# Fitting an antibody Fv to a Dabb family protein

The binder covers a mixed surface of its target, a Dabb family protein: helical stretches rich in charged and polar side chains, a proline-containing loop, and the strand that follows it. All structures and binding outcomes described here come from computation, and none has been measured.

Target sequence: MIRHTVLFKWAADATDEQKQTAATEVAKLPSIVPSIRAFASGPDAGFAERNSDFAVTADFDDEAGYFAYRDDPAHREIVQRYITPIAAQRAAVQYEF

Starting Fv: VH: EVQLQQSGAELVRPGASVKLSCTASGFTITNDEMHWVKQRPEQGLEWIGRIILPFGSQRYAPKFQDKATITADTSSNTAYLQLSSLTSEDTAVYYCTRLFYPRGGAFDYWGQGTTLTVSS VL: DIQMTQTTSSLSASLGDRVTISCRASQDIDGDLNWYQQKPDGTVKLLIYYASYLASGVPSRFSGSGSGTDYSLTISNLEQEDIATYFCQQQYLPFTTFGGGTKVEIK

Computed backbone of the complex, before any changes:
Amino acid sequence: MIRHTVLFKWAADATDEQKQTAATEVAKLPSIVPSIRAFASGPDAGFAERNSDFAVTADFDDEAGYFAYRDDPAHREIVQRYITPIAAQRAAVQYEF
Amino acid sequence: EVQLQQSGAELVRPGASVKLSCTASGFTITNDEMHWVKQRPEQGLEWIGRIILPFGSQRYAPKFQDKATITADTSSNTAYLQLSSLTSEDTAVYYCTRLFYPRGGAFDYWGQGTTLTVSS
Amino acid sequence: DIQMTQTTSSLSASLGDRVTISCRASQDIDGDLNWYQQKPDGTVKLLIYYASYLASGVPSRFSGSGSGTDYSLTISNLEQEDIATYFCQQQYLPFTTFGGGTKVEIK
Repeated sequence: MIRHTVLFKWAADATDEQKQTAATEVAKLPSIVPSIRAFASGPDAGFAERNSDFAVTADFDDEAGYFAYRDDPAHREIVQRYITPIAAQRAAVQYEF
Repeated sequence: EVQLQQSGAELVRPGASVKLSCTASGFTITNDEMHWVKQRPEQGLEWIGRIILPFGSQRYAPKFQDKATITADTSSNTAYLQLSSLTSEDTAVYYCTRLFYPRGGAFDYWGQGTTLTVSS
Repeated sequence: DIQMTQTTSSLSASLGDRVTISCRASQDIDGDLNWYQQKPDGTVKLLIYYASYLASGVPSRFSGSGSGTDYSLTISNLEQEDIATYFCQQQYLPFTTFGGGTKVEIK
């Protein structure tokens, strides 16, 4: 299986409403993208000062499932509408398990 | 049919301000992002900033933070670019464009451009 | 900030030639790369979005490719109407940036 994890740091000028809308819209992805086998997302809990602000984890059967997710038009629209406008940084990893 | 109609050419003196307009037809500006791009003579395209409606969320490239103000009027379906404290460095063509979110976000329609000349 | 580099600022080619224009990002942009055509009269239009998808109404002789940091635009059969300047643009981060442009001329 493939696990994709992405971490975001929000821009300093991102409003609480923008951050909440992003979280709500990202949470729709498992019902939209058929190749997702498991999904979790949420804001940082605040245990350390240097943490990122938001995380997404998605699991796929294989490489093809991950690329189908990555290239999915509905997924890409959500990213460009709700994430990209407020994301200052992102870091991602995909690993086998 | 999607169109972005920009205001006419401007000739202004250094130190003045100017407000350029961009009126959309064929879509409602609250559905997409409205962006502004600068092009100096014989130069490349330079992103100025954008506004996202209905919030009015603005973002600017660092070099335009104190130069440019982007606003919109949803009732007239029009975006505006105000430039302040004009210098010869502001002589350029200014384009408006929209960021179209379907299929991953791109500037799919551009205005015709507005020529601004700052002359002493 | 993500710097977009088009190392070739100008090129000349014959009608019917295959032309390839390169664009490099200063970091991985995960395919969030668009191509634009600016005609000599200043008219700008979208050619390619998300590295390789052809925009509506764009002739099939245009194609885009690449991933990570390296991208290219290809014109398979250069026509007179393709005389223009071509810009790449990243849409990966909120501070979108353009490449410097590549001017295509007929020799």

Residues are numbered sequentially along each chain, not by an antibody scheme. At the start, heavy-chain CDR-H2 lies against target D13, E17, Q18 and P85, while CDR-H3 covers target E77, Q80 and R81. The light chain reaches target D71 and R76 through CDR-L2, and target Q80, P85, A87 and R90 through CDR-L3. Each design is made from the best design so far, initially this Fv, and only improvements are carried forward.

## Heavy-chain P102Y

Heavy-chain P102, in CDR-H3, rests against target E77. Carrying P102Y, the binder forms a weaker predicted interaction than the starting design does. The variant cannot be placed confidently, so its contacts are unknown. Proline may hold a loop shape that the larger, more flexible tyrosine does not.

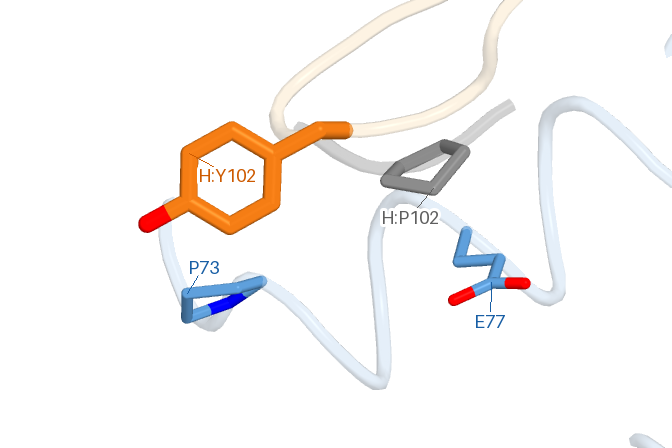
Heavy-chain P102Y beside target P73 and E77, with the old side chain gray, the new one orange and target residues blue. Only one of the repeated predictions is pictured each time, with dashes for its possible hydrogen bonds; a bond that most other predictions lack is treated as absent in the text.

## Heavy-chain G105D

Heavy-chain G105, also in CDR-H3, just grazes target Q80. Relative to the starting design, G105D makes the Fv a far poorer predicted binder. No reliable pose emerges. One possibility is that this turn needs glycine's small size or backbone freedom.

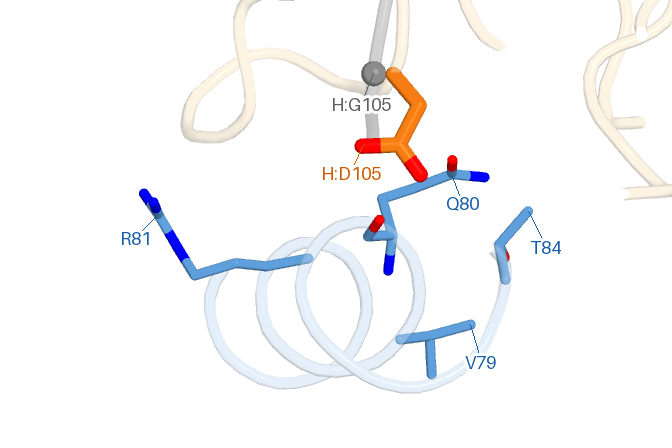
Heavy-chain G105D, laid onto the earlier design's pose, with target V79, Q80, R81 and T84.

## Heavy-chain Y101F

Heavy-chain Y101 of CDR-H3 lies across target E77, Q80 and R81. Engineered into the starting design, Y101F is predicted to loosen binding greatly. The resulting pose is uncertain. Since only a hydroxyl is removed, that group appears important, although the contacts do not show why.

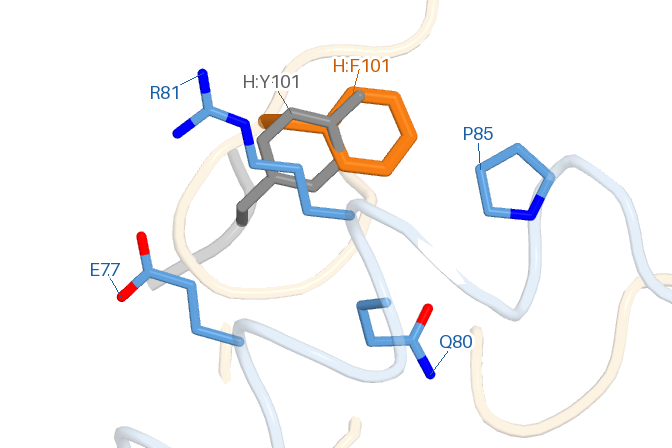
Heavy-chain Y101F with target E77, Q80, R81 and P85.

## Heavy-chain P54K

Heavy-chain P54, in CDR-H2, has no consistent contact with the target. Introduced into the starting design, P54K produces a large gain in predicted binding and is carried forward.

The lysine only brushes target E17 and Y82, but neighboring heavy-chain F55 now also packs against target T21 and Y82. Heavy-chain R50 loses its hydrogen bond to the target P85 backbone. Replacing proline probably lets the loop seat F55 more fully, an example of a change acting through its neighbor.

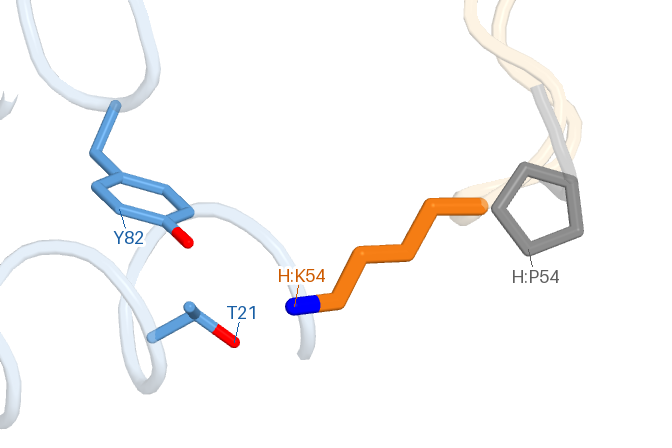
Heavy-chain P54K with target T21 and Y82.

## Light-chain Y92E/P94L

In CDR-L3, light-chain Y92 leans on target R90 and makes a backbone hydrogen bond to it, while light-chain P94 sits against target P85 and A87. Carrying Y92E/P94L, the binder forms a much weaker predicted interaction than the best design so far.

The glutamate scarcely reaches target T84 and R90, and the leucine meets target A11, I86, A87 and A88. Light-chain Q91 loses its backbone hydrogen bond to target Q80, and heavy-chain P102 leaves target E77. The loop may be displaced, but neither change can be blamed alone.

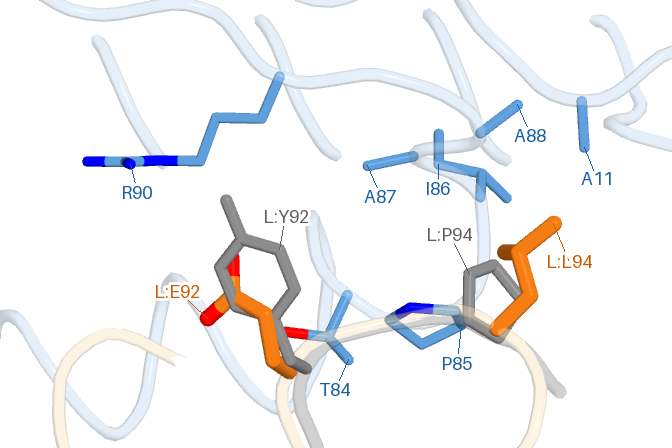
Light-chain Y92E/P94L with target A11, T84, P85, I86, A87, A88 and R90.

## Heavy-chain N31W/G104Y

Heavy-chain N31 of CDR-H1 makes a backbone hydrogen bond to target R81, and heavy-chain G104 of CDR-H3 lightly touches target R76 and Q80. Relative to the best design so far, N31W/G104Y yields a far poorer predicted binder. No dependable pose is found. Either bulky ring could crowd the target helix, and their effects cannot be separated.

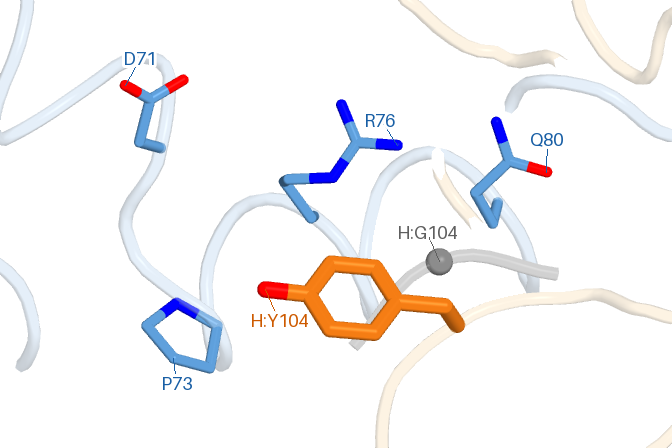
Heavy-chain G104Y with target D71, P73, R76 and Q80.

## Heavy-chain F55Y

Heavy-chain F55 of CDR-H2 nestles among target E17, Q18, T21 and Y82. Engineered into the best design so far, F55Y sharply loosens predicted binding.

Tyrosine keeps target E17 and Q18 but loses T21 and Y82. Heavy-chain P102 comes off target E77, although heavy-chain R50 regains its bond to target P85. The added hydroxyl likely prevents the ring from settling as deeply.

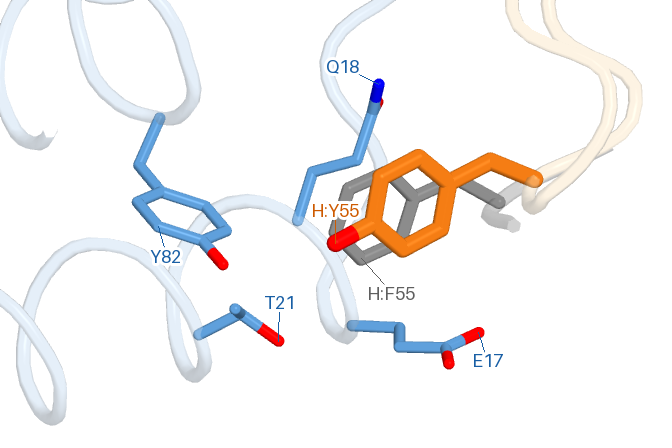
Heavy-chain F55Y with target E17, Q18, T21 and Y82.

## Light-chain Y50Q

Light-chain Y50, in CDR-L2, hydrogen-bonds to target D71 and packs against both D71 and R76. Introduced into the best design so far, Y50Q produces essentially no net change in predicted binding, and tyrosine stays. Glutamine retains only the packing against target R76, suggesting that the bond to D71 contributes little.

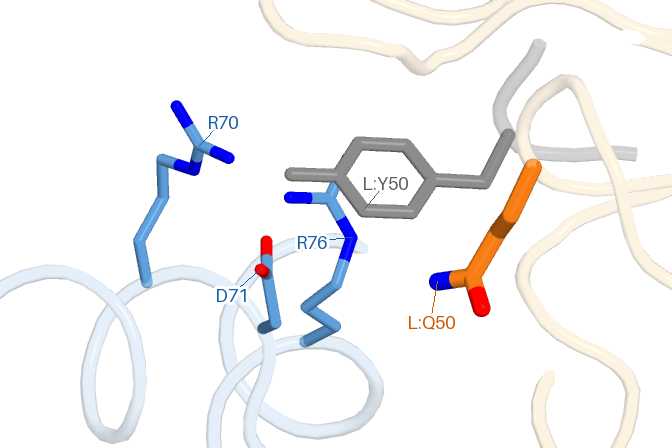
Light-chain Y50Q with target R70, D71 and R76.

## Light-chain D32Y

Light-chain D32, in CDR-L1, forms a salt bridge with target R76 and a hydrogen bond to target Q80. Carrying D32Y, the binder is expected to interact far more weakly than the best design so far. Its position on the target is unresolved. With the surrounding loops as they stand, the ring may fit too poorly to repay the lost polar contacts.

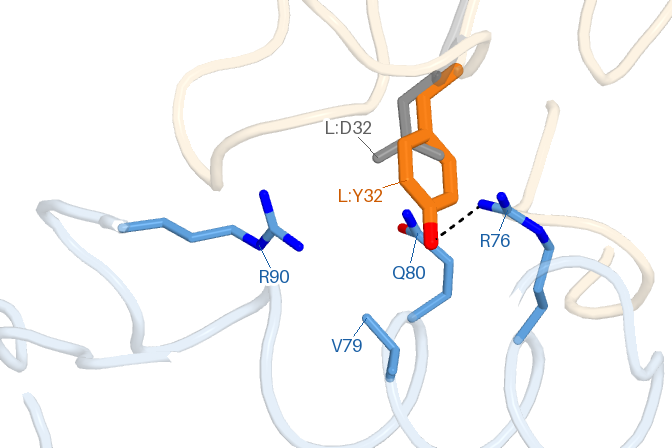
Light-chain D32Y with target R76, V79, Q80 and R90.

## Heavy-chain R59D

Heavy-chain R59 of CDR-H2 forms a salt bridge with target D13 and hydrogen-bonds to the target P85 backbone. Relative to the best design so far, R59D makes a much poorer predicted binder. There is no trustworthy pose to inspect, but aspartate can replace neither interaction and would plausibly repel target D13.

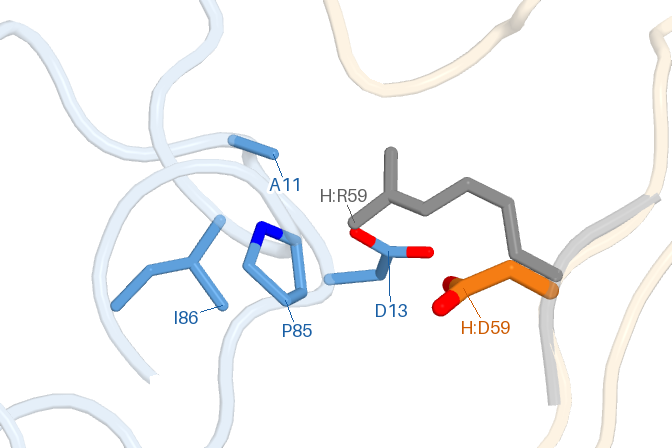
Heavy-chain R59D, laid onto the earlier design's pose, with target A11, D13, P85 and I86.

## Light-chain D32Y/P94A

Light-chain D32 engages target R76 and Q80, while light-chain P94 rests on target P85 and A87. Engineered into the best design so far, D32Y/P94A tightens predicted binding, and both changes are kept.

The tyrosine packs against target Q80. The alanine contacts target P85 and I86 and forms backbone-to-backbone hydrogen bonds with target T84 and A87. Elsewhere, heavy-chain R50 and S57 gain hydrogen bonds to target P85 and Q18, respectively, and light-chain L93 meets target A87.

Because D32Y alone fares so poorly, P94A makes the difference in this pair, though it is never tried by itself. Unlike proline, alanine has a backbone NH to donate, which probably helps CDR-L3 pair with the target backbone.

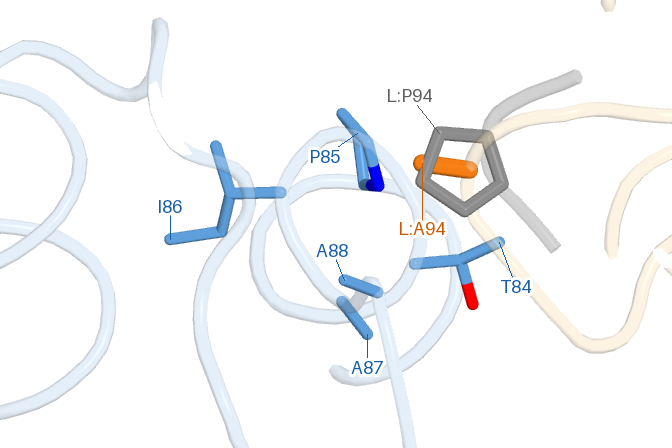
Light-chain P94A with target T84, P85, I86, A87 and A88.

## Heavy-chain G105Y/light-chain Y92A

Heavy-chain G105 skims target Q80, and light-chain Y92 holds target R90 through packing and a backbone hydrogen bond. Introduced into the best design so far, G105Y/Y92A produces a large loss in predicted binding.

The new tyrosine covers target E77, Q80 and R81, while the alanine only grazes target T84. Light-chain D30 gains a salt bridge with target R90. However, heavy-chain I52, F55 and S57 lose target P85, Y82 and Q18, respectively, and heavy-chain K54 approaches the like-charged target R81. The local gains seem to come at the expense of CDR-H2, though either change could be responsible.

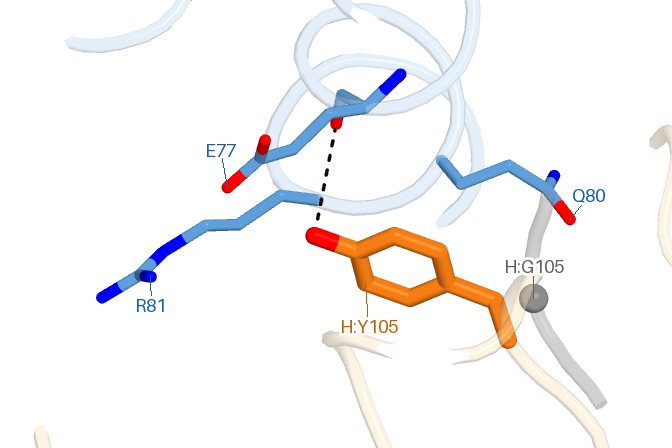
Heavy-chain G105Y with target E77, Q80 and R81.

## Heavy-chain S57Q/Y101K

Heavy-chain S57 of CDR-H2 hydrogen-bonds to target Q18, and heavy-chain Y101 lies on target Q80 and R81. Carrying S57Q/Y101K, the binder forms a weaker predicted interaction than the best design so far.

The pose shifts. Glutamine bonds to the target D13 backbone, lysine finds no lasting partner, and heavy-chain R50 and I52 leave target P85. New salt bridges, from heavy-chain R50 to target D13 and light-chain D30 to target R76, apparently do not compensate. Losing the tyrosine is a plausible cause, given Y101F, but this pair does not isolate it.

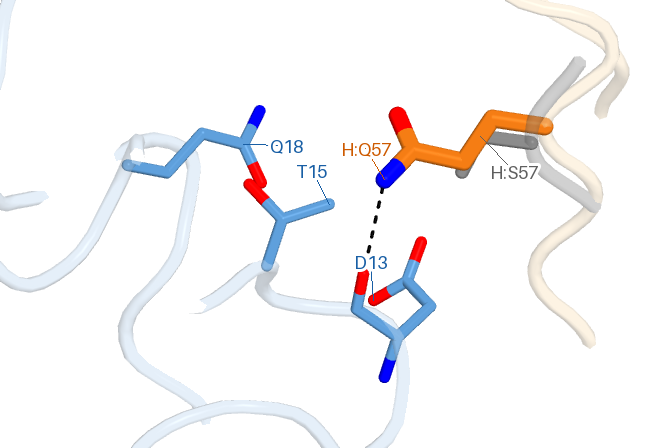
Heavy-chain S57Q, with the old binder laid onto the new pose, beside target D13, T15 and Q18.

## Heavy-chain G104S

Heavy-chain G104 makes only glancing contact with target R76 and Q80. Relative to the best design so far, G104S makes the Fv a better predicted binder, and it is carried forward. Serine hydrogen-bonds to target R76. A small polar side chain may fit where the tyrosine of N31W/G104Y might not, and may also steady the loop.

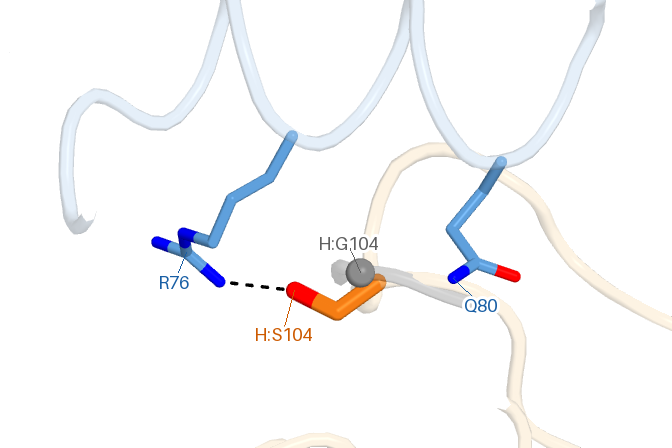
Heavy-chain G104S with target R76 and Q80.

## Light-chain Y92L

Light-chain Y92 still packs against target R90 and makes a backbone hydrogen bond to it. Engineered into the best design so far, Y92L roughly preserves predicted binding and is not adopted.

Leucine keeps the packing, and its backbone bond goes to target T84. Light-chain D30 gains a salt bridge with target R90, and light-chain Y32 reaches target R76. Hydrophobic bulk thus seems sufficient here without an aromatic ring.

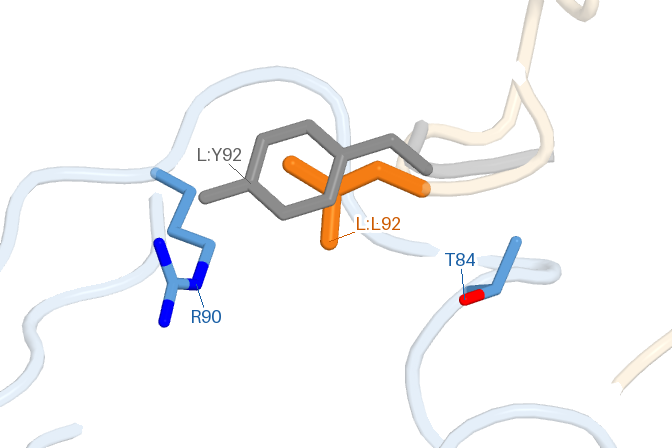
Light-chain Y92L with target T84 and R90.

## Heavy-chain T30I

Heavy-chain T30, in CDR-H1, makes no persistent target contact. Introduced into the best design so far, T30I produces no appreciable change in predicted binding, so threonine remains. Isoleucine also stays clear of the target, which likely explains the indifference.

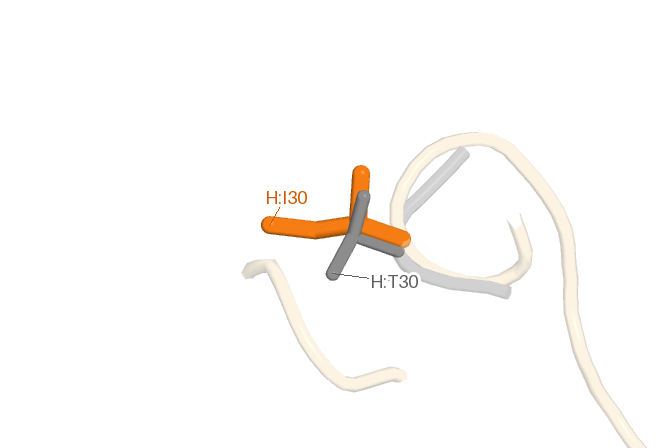
Heavy-chain T30I, with no target residue close enough to draw.

## Heavy-chain F107L

Heavy-chain F107 of CDR-H3 has no regular partner on the target. Carrying F107L, the binder forms a predicted interaction that about matches the best design so far, and phenylalanine stays. Leucine has no steady contact either. Heavy-chain S104 loses its hydrogen bond to target R76, so that bond may not be the whole reason serine helps.

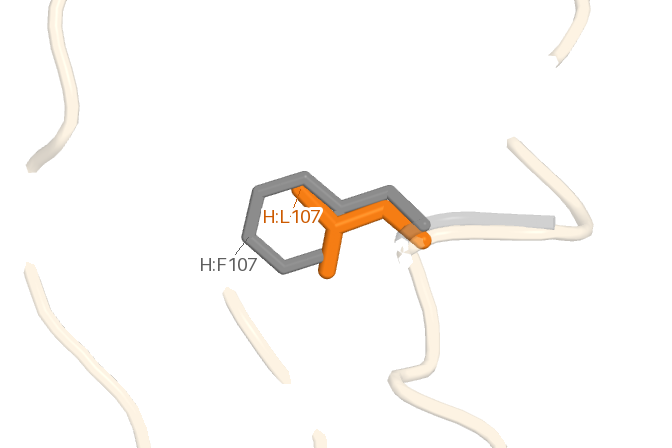
Heavy-chain F107L, with no target residue near enough to show.

## Heavy-chain F55N

Heavy-chain F55 remains seated against target E17, Q18, T21 and Y82. Relative to the best design so far, F55N makes a far poorer predicted binder.

Asparagine holds none of these contacts. Heavy-chain R50 and I52 also lose target P85, and heavy-chain P102 loses target E77. Together with F55Y, this suggests that a wholly nonpolar ring here anchors the wider interface.

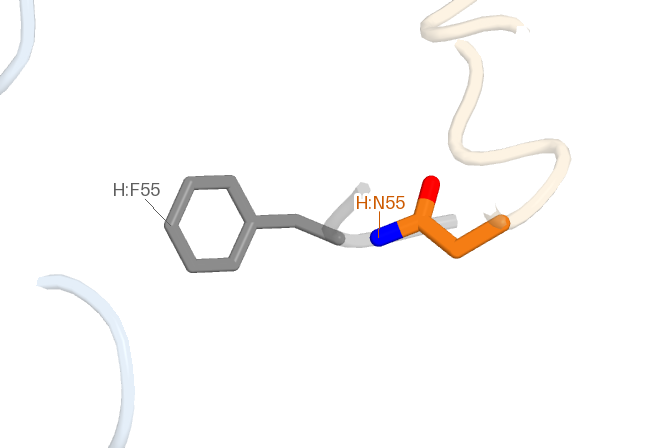
Heavy-chain F55N, with the old binder laid onto the new pose and no target residue close enough to draw.

## The best design and what the target favors

The best design overall carries heavy-chain P54K/G104S and light-chain D32Y/P94A. It is predicted to bind far better than the start, with a confidently modelled interface.

Final Fv: VH: EVQLQQSGAELVRPGASVKLSCTASGFTITNDEMHWVKQRPEQGLEWIGRIILKFGSQRYAPKFQDKATITADTSSNTAYLQLSSLTSEDTAVYYCTRLFYPRSGAFDYWGQGTTLTVSS VL: DIQMTQTTSSLSASLGDRVTISCRASQDIDGYLNWYQQKPDGTVKLLIYYASYLASGVPSRFSGSGSGTDYSLTISNLEQEDIATYFCQQQYLAFTTFGGGTKVEIK

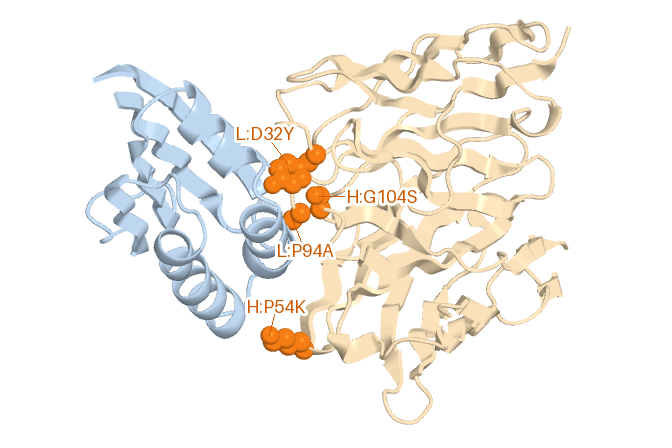
The whole final complex, with the target pale blue, the binder pale orange and side chains that differ from the start as orange spheres.

On the heavy chain, the predictions favor phenylalanine at 55 against target E17, Q18, T21 and Y82, helped by lysine in place of proline at 54. They favor arginine at 59 for target D13 and the P85 backbone. Along the target helix from R76 to R81, they prefer heavy-chain tyrosine at 101, proline at 102, a small polar serine at 104 and glycine at 105.

On the light chain, they favor alanine at 94, whose backbone pairs with target T84 and A87, and support tyrosine at 32 only in its company. Position 92 accepts tyrosine or leucine against target R90, and position 50 accepts tyrosine or glutamine against target R76.

The predictions argue against adding polarity at heavy-chain 55, reversing the charge at 59 or removing the hydroxyl at 101. Less certainly, because the evidence comes from paired changes, they discourage bulky residues at heavy-chain 31, 104 and 105 or light-chain 94, and small or acidic ones at light-chain 92.